Side-chain replacements in a minibinder for 3-hydroxybutyryl-CoA dehydrogenase

The starting design is a helical minibinder of 64 residues that lays its second and third helices against 3-hydroxybutyryl-CoA dehydrogenase. All structures and binding effects described here are computed predictions, not measurements.

Target sequence: MKLEDVKKIAVIGSGAMGNGIAQVCAQAGIKAVMVDIKQEFIDKGMATINKSLDTLVSKGKMTAEKKAEVIGNLSTSLNNAEAVKDVQVIIEAVPEIMSLKKTVCAEICAAAPADALFASNTSTMSISPRGPSMGVPGLGR

Starting design: SLEELIEEFKETVASIDSDDDVEKLIAIAQFLQEFYRRYGDDGGDDDDDILEIIEVAVDMLKSL

This is the structural model for those sequences.
């Protein structure tokens, strides 16, 4: 799959890992939806991205107009299933808690396009109609 | 060190076949996750290190 075919990605989690990934994608021209469970966490993640972009502008590495374009590539959501319906890539950046990762994977498998790619810090896999227990390396045994 | 991590990351992305840009995107995202896991709470030059890593990742992603 070429990057040009990726219309939108979802980043699950708005903490340090999640907002950094969302920022990189947005700066590269890729639309990204950043998802978390509370608006407070999303707001903090967006504030971190804005601060980072402001620093780039102050160093002369980005124009204010480019910053506005980058911010325009970002959107947010409080709902995993809604956010992943139209994305080609889903990047999971939630804490390393097995039950949480399993729950997130199940929600994504139920809602995402069948050919979307799901990536975590432990594995990469295609979304499968057979559910999350298939193709989740690191769950072991 | 941060410089060694950046070089390792660049080599990893360069080794991925250019026919799958999405795999390169995922590798870049996983590198960012590894950086934040190792250095995200701080171990030195906080915001500047984070900005440098973001700029490296953006440059690689744009080169696809």
């Amino acid at each position: 799959m070429k990057l040009e075919d990726v219309k939108k990605i979802a980043v699950i989690g708005s903490g340090a890992m999640g907002n950094g990934i969302a920022q990189v994608c947005a700066q590269a021209g890729i639309k990204a939806v950043m998802v978390d469970i509370k608006q407070e966490f999303i707001d903090k993640g967006m504030a971190t991205i804005n601060k980072s972009l402001d620093t780039l502008v102050s160093k002369g590495k980005m124009t204010a107009e480019k910053k506005a374009e980058v911010i325009g590539n970002l959107s947010t959501s409080l709902n995993n299933a809604e956010a992943v319906k139209d994305v080609q890539v889903i990047i999971e950046a939630v804490p390393e808690i097995m039950s949480l990762k399993k729950t997130v994977c199940a929600e994504i498998c139920a809602a995402a396009p069948a050919d979307a790619l799901f990536a975590s810090n432990t594995s990469t896999m295609s979304i499968s109609p057979r559910g999350p227990s298939m193709g989740v390396p690191g769950l072991g045994r | 060190s941060l410089e060694e991590l950046i070089e390792e990351f660049k080599e990893t992305v360069a080794s991925i076949d250019s026919d799958d840009d999405v795999e390169k995107l995922i590798a870049i995202a996983q590198f960012l996750q590894e950086f934040y896991r190792r250095y995200g709470d701080d171990g030195g030059d906080d915001d500047d290190d984070i900005l440098e890593i973001i700029e490296v990742a953006v440059d690689m992603l744009k080169s696809l």

On binder helix 2, L25, I26 and A29 cover a hydrophobic surface that includes target strand residues V89, I91 and L117. Binder Q30 hydrogen-bonds to target S120 and T124, while binder Q33 and Y36 meet the target helix carrying M17. Helix 3 runs across target V24 and A28 and forms salt bridges with target K59 and K61. Each trial modifies the best design so far and is compared with it.

Problem: What does K62L, late in helix 3, do?

Solution: Predicted affinity is essentially unchanged, and the replacement is not kept. Both side chains rest on target A28. Leucine removes a positive charge near target K66, so that repulsion seems to cost little.

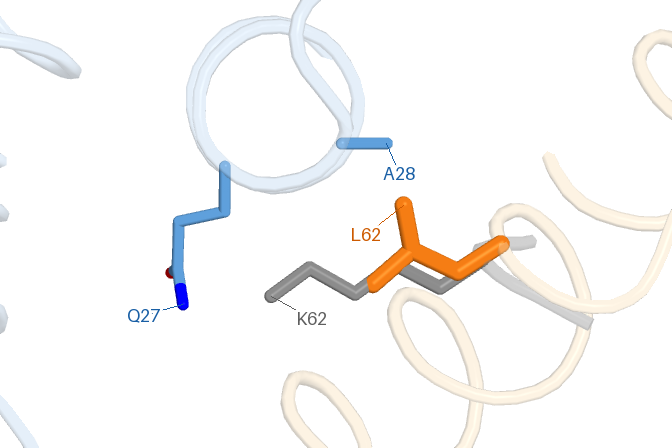
K62L beside target Q27 and A28, with the old side chain gray, the new one orange and target residues blue. Here and below, any dashes link polar atoms that lie close in one sampled model; the text goes by what most predictions agree on, which may be fewer bonds.

Problem: How does Q30L+D48E+L61F, spanning helices 2 and 3, fare?

Solution: It is expected to be a weaker binder. Binder L30 touches target P137 but cannot make glutamine's hydrogen bonds to target S120 and T124. Binder E48 keeps the salt bridge to target K59, and F61 keeps leucine's packing partners. The lost hydrogen bonds are a plausible cause, though no replacement is isolated.

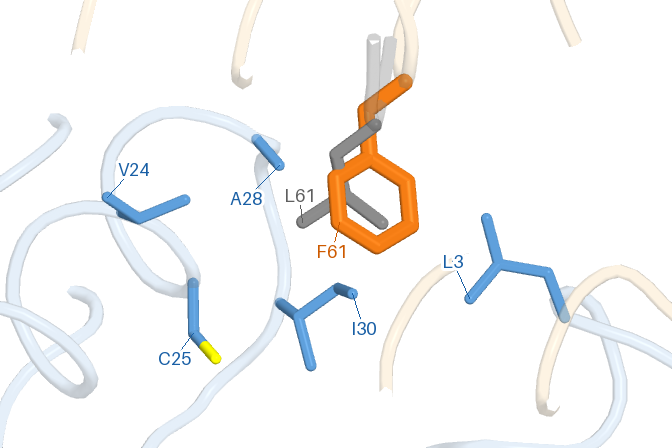
L61F among target L3, V24, A28 and I30.

Problem: What follows from L64E, at the binder's C-terminus?

Solution: It is predicted to be tolerated, without a gain, and is not kept. Leucine lies against target L3, whereas glutamate finds no lasting partner. Backbone hydrogen bonding also shifts, from binder D21 with target M1 to binder D20 with target L3. The terminal leucine appears dispensable.

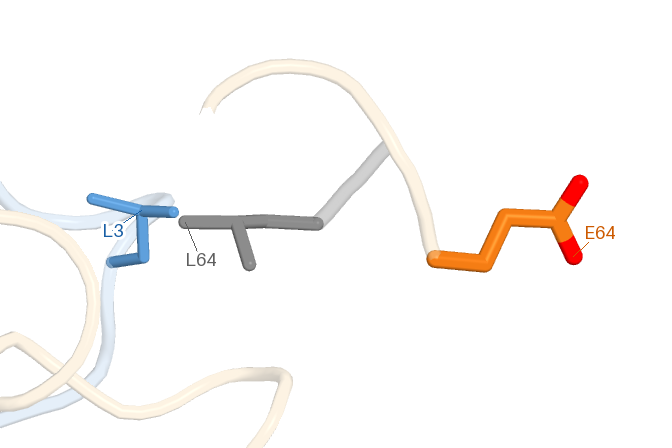
L64E next to target L3.

Problem: How does L25F+Q30M+L61N, in helices 2 and 3, compare?

Solution: Predicted affinity decreases, so the starting design stands. Binder F25 leaves target V89 for target L3, C25 and I30. Methionine at 30 trades hydrogen bonds for packing around target S120, and asparagine at 61 gives up leucine's hydrophobic contacts, only grazing target V24 and A28. Any of these could contribute.

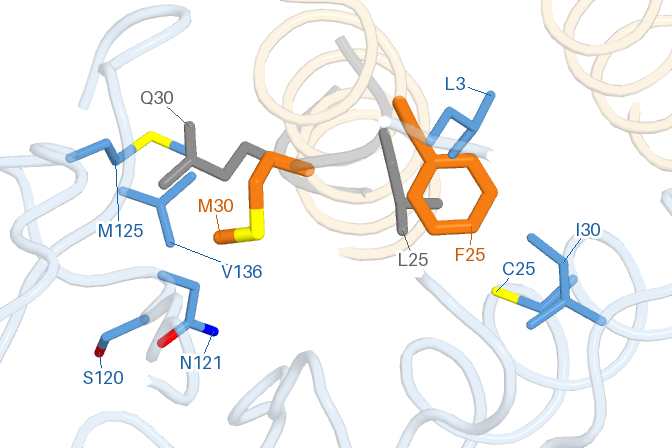
Q30M and L25F with target L3, C25, I30, S120 and N121.

Problem: What is the effect of A29L+Q33M+L51E, in the same two helices?

Solution: The combination is predicted to be advantageous and becomes the best design so far. Binder L29 keeps alanine's contacts with target I21 and I91 and also reaches target C25. Binder M33 loses a hydrogen bond to the target E92 backbone but adds packing against target I91 and S120. Position 51 moves from target S52 and T55 to target L56, and its new carboxylate pairs with target K59 and K61. Fuller hydrophobic packing and complementary charge may both help, but their shares cannot be separated.

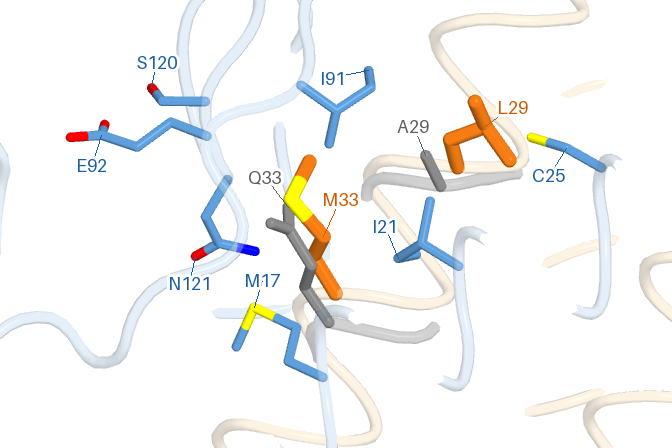
Q33M and A29L with target M17, I21, C25, I91 and E92.

Problem: What happens with F31G, in the middle of helix 2?

Solution: Predicted affinity increases, and G31 is carried forward. Phenylalanine only brushes target P137, and glycine has no persistent contact. Elsewhere, binder I54 gains target Q23, while binder L29 and L64 lose target I21 and L3, respectively. These contacts do not explain the gain, and glycine usually destabilizes helices.

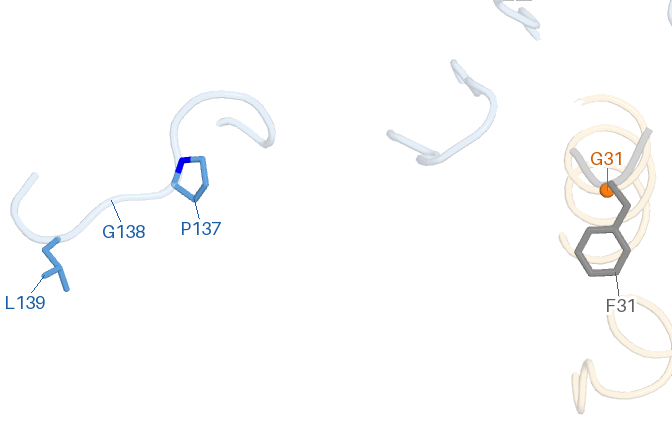
F31G near target P137, G138 and L139.

Problem: How does Y36V, further along helix 2, turn out?

Solution: It is predicted to be damaging. Tyrosine covers target A16, M17 and G20, but valine no longer reaches that glycine. A glycine leaves a flat patch on a helix, which a ring probably covers better than a short, branched side chain.

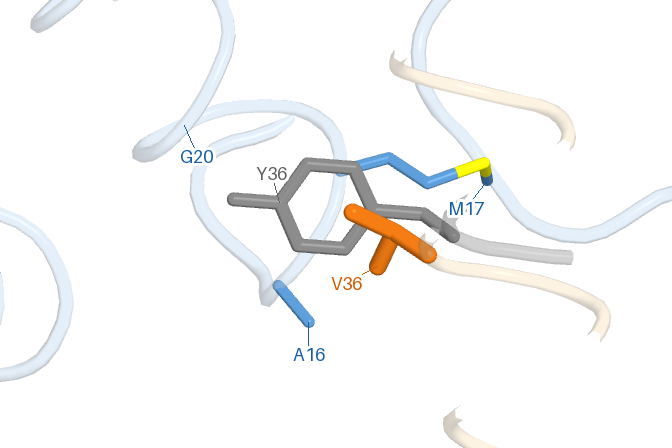
Y36V facing target A16, M17 and G20.

Problem: What comes of I26W, in helix 2?

Solution: Predicted affinity decreases sharply. Isoleucine sits against target L117 and T124. Tryptophan spreads over target V89, L117, F118, A119 and I127, but binder Q30 loses its hydrogen bonds to target S120, S123 and T124. The bulky ring likely displaces this polar anchor one turn away.

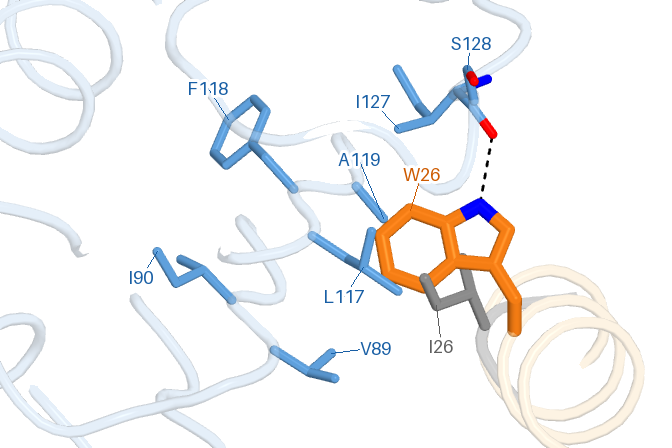
I26W among target V89, L117, F118, A119 and I127.

Problem: What does I54H do in helix 3?

Solution: The variant is expected to bind about as well, and I54 stays. Histidine keeps the contact with target V24 and exchanges target Q23 for G20, so its ring seems an adequate substitute for isoleucine's packing.

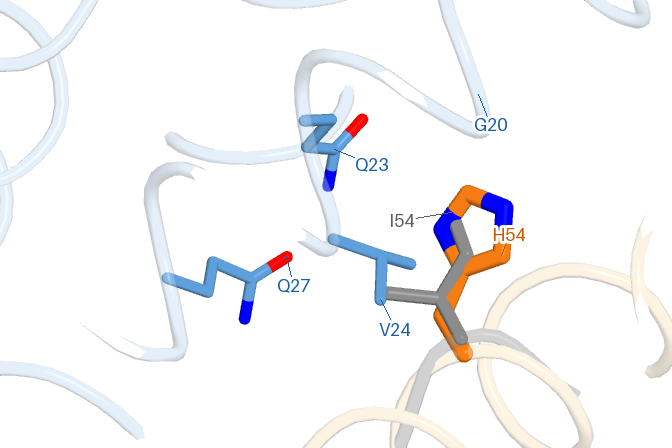
I54H beside target G20, Q23, V24 and Q27.

Problem: How does R37K+E51R+A57E, across helices 2 and 3, fare?

Solution: It is expected to be a far weaker binder. No reliable bound arrangement emerges, so only the old contacts offer clues. Binder R37 is marginal at the interface, but E51R puts a positive charge where target K59 and K61 had an acidic partner, and A57E puts a carboxylate where alanine met hydrophobic target V24. Either could be costly.

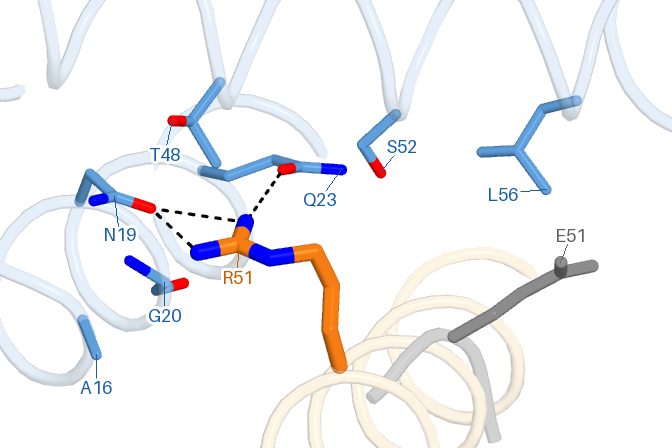
E51R with target Q23, T48, S52 and L56.

Problem: What is the result of L29W+D47G+V58I, also in helices 2 and 3?

Solution: The set is predicted to be severely damaging, and the binder cannot be placed with confidence. Tryptophan may be too large for leucine's site at target C25 and I91, and glycine cannot keep the salt bridge from binder D47 to target K51. V58I adds bulk where valine met target V24 and Q27. The blame cannot be assigned to one replacement.

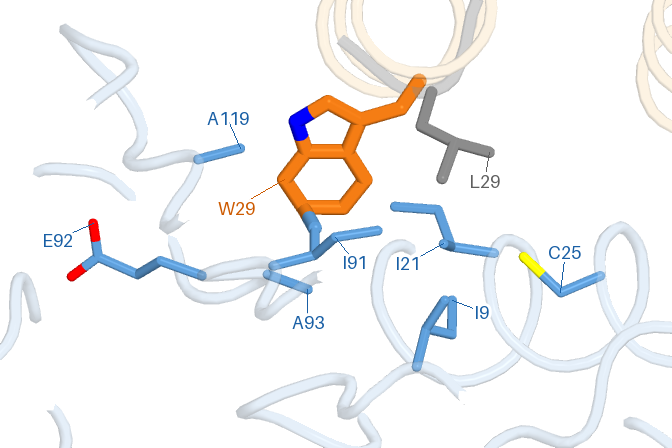
L29W among target I9, I21, C25 and I91.

Problem: How does L29I+Y36I+L64W, in helix 2 and at the C-terminus, compare?

Solution: Predicted affinity decreases greatly. Binder I29 holds target I91 but touches target I21 in place of C25. Binder I36 misses target G20, as valine did, and W64, like leucine, only skims target L3. Binder E34 also loses a hydrogen bond to target N121. Two more beta-branched residues may suit this helix poorly, though neither is tried alone.

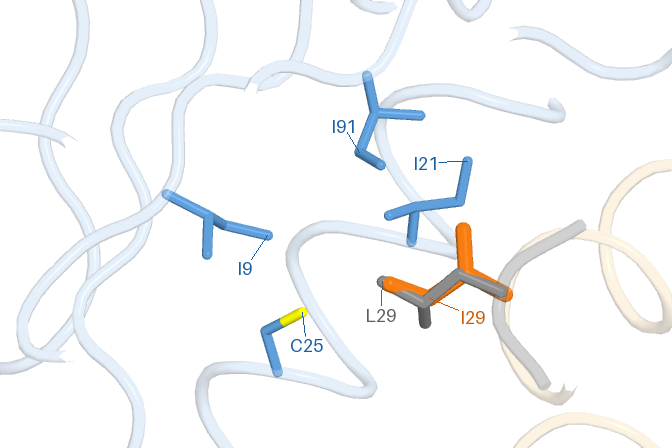
L29I with target I9, I21, C25 and I91.

Problem: What follows from Y36F, in helix 2?

Solution: This design is expected to be a stronger binder, and F36 is kept. Phenylalanine stays on target M17 and G20 while leaving target A16, and binder M33 gains target A93. Together with the valine and isoleucine results, this suggests that the ring is what matters and that the hydroxyl is unhelpful on this nonpolar patch.

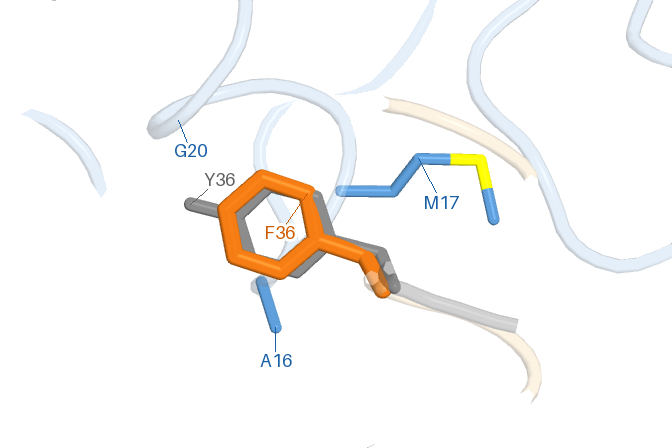
Y36F facing target A16, M17 and G20.

Problem: What happens with E11R+L25F+E34R, in helices 1 and 2?

Solution: The trio is predicted to be damaging. Position 11 has no stable target contact in either form. Binder F25 extends beyond target L3 to target V6, I9, C25, I30 and V89, while binder R34 loses glutamate's hydrogen bonds to target N121. That loss may outweigh the added packing, or the ring may itself crowd the site.

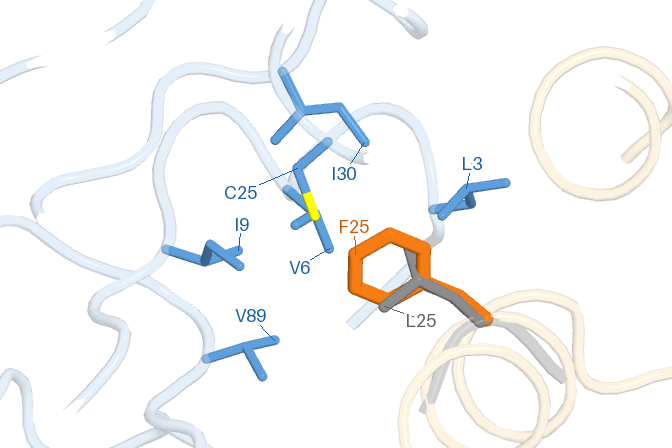
L25F among target L3, V6, I9, C25, I30 and V89.

Problem: What is the effect of D41R, late in helix 2?

Solution: Predicted affinity decreases. Aspartate has no regular partner, whereas arginine lies on target A16 and T48 and hydrogen-bonds to target N19, Q23 and S52. However, binder D47 loses its salt bridge to target K51, and binder I54 leaves target Q23. The new contacts apparently fail to repay the disturbance to helix 3.

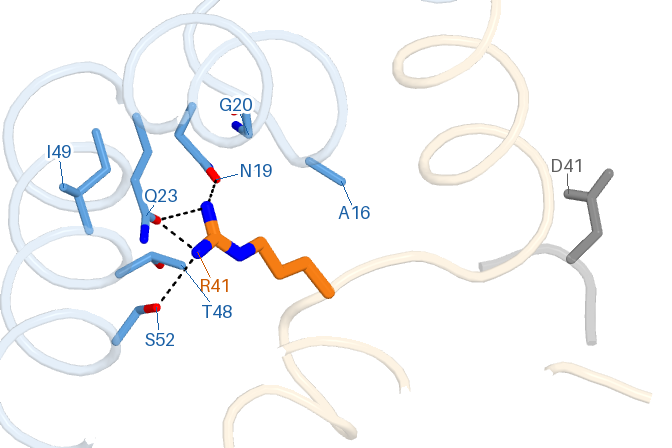
D41R near target A16, N19, Q23, T48 and S52, with the old binder overlaid on the new pose.

Problem: How does I54R, in helix 3, turn out?

Solution: A weaker binder is expected, so I54 stays. Arginine retains the contacts with target Q23 and V24 and adds a hydrogen bond to target S52, but binder E51 loses its salt bridges to target K59 and K61. A positive charge one turn away may draw the glutamate from those lysines; histidine left that pairing intact.

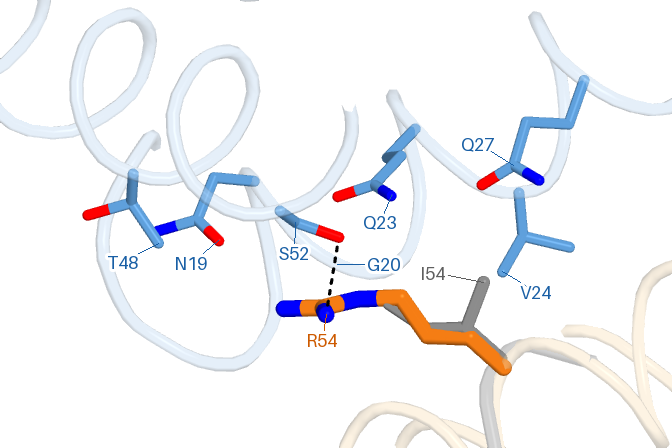
I54R beside target Q23, V24 and S52.

The best design overall carries A29L+F31G+Q33M+Y36F+L51E. It is expected to be a far stronger binder than the start, and its interface is modelled with confidence.

Final design: SLEELIEEFKETVASIDSDDDVEKLIAILQGLMEFFRRYGDDGGDDDDDIEEIIEVAVDMLKSL

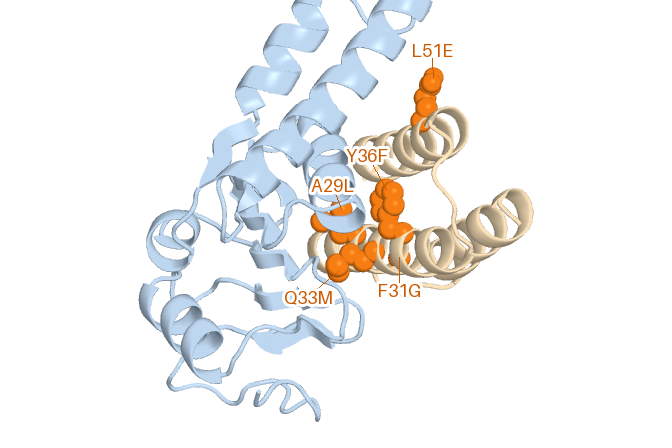
The final complex, with the target pale blue, the binder pale orange and side chains that differ from the start as orange spheres.

Against this target, the predictions favor a closely fitted hydrophobic face on binder helix 2: L25 and I26, L29 and M33 (introduced together with E51) around target I91, and phenylalanine at 36 over target M17 and G20. Alongside it, they favor keeping binder Q30 and E34 hydrogen-bonded to the target stretch from S120 to T124. Glycine is preferred to phenylalanine at 31, for unclear reasons. On helix 3, they favor acidic residues at 47, 48 and 51 facing target K51, K59 and K61, and uncharged side chains at 54, 57, 58 and 61 over target V24. Positions 62 and 64 look permissive. The predictions argue against tryptophan at 26 and possibly 29, branched aliphatic residues at 36, and arginine at 41 or 54. More generally, they disfavor adding contacts at the expense of the hydrogen bonds from positions 30 and 34 or the salt bridges of helix 3.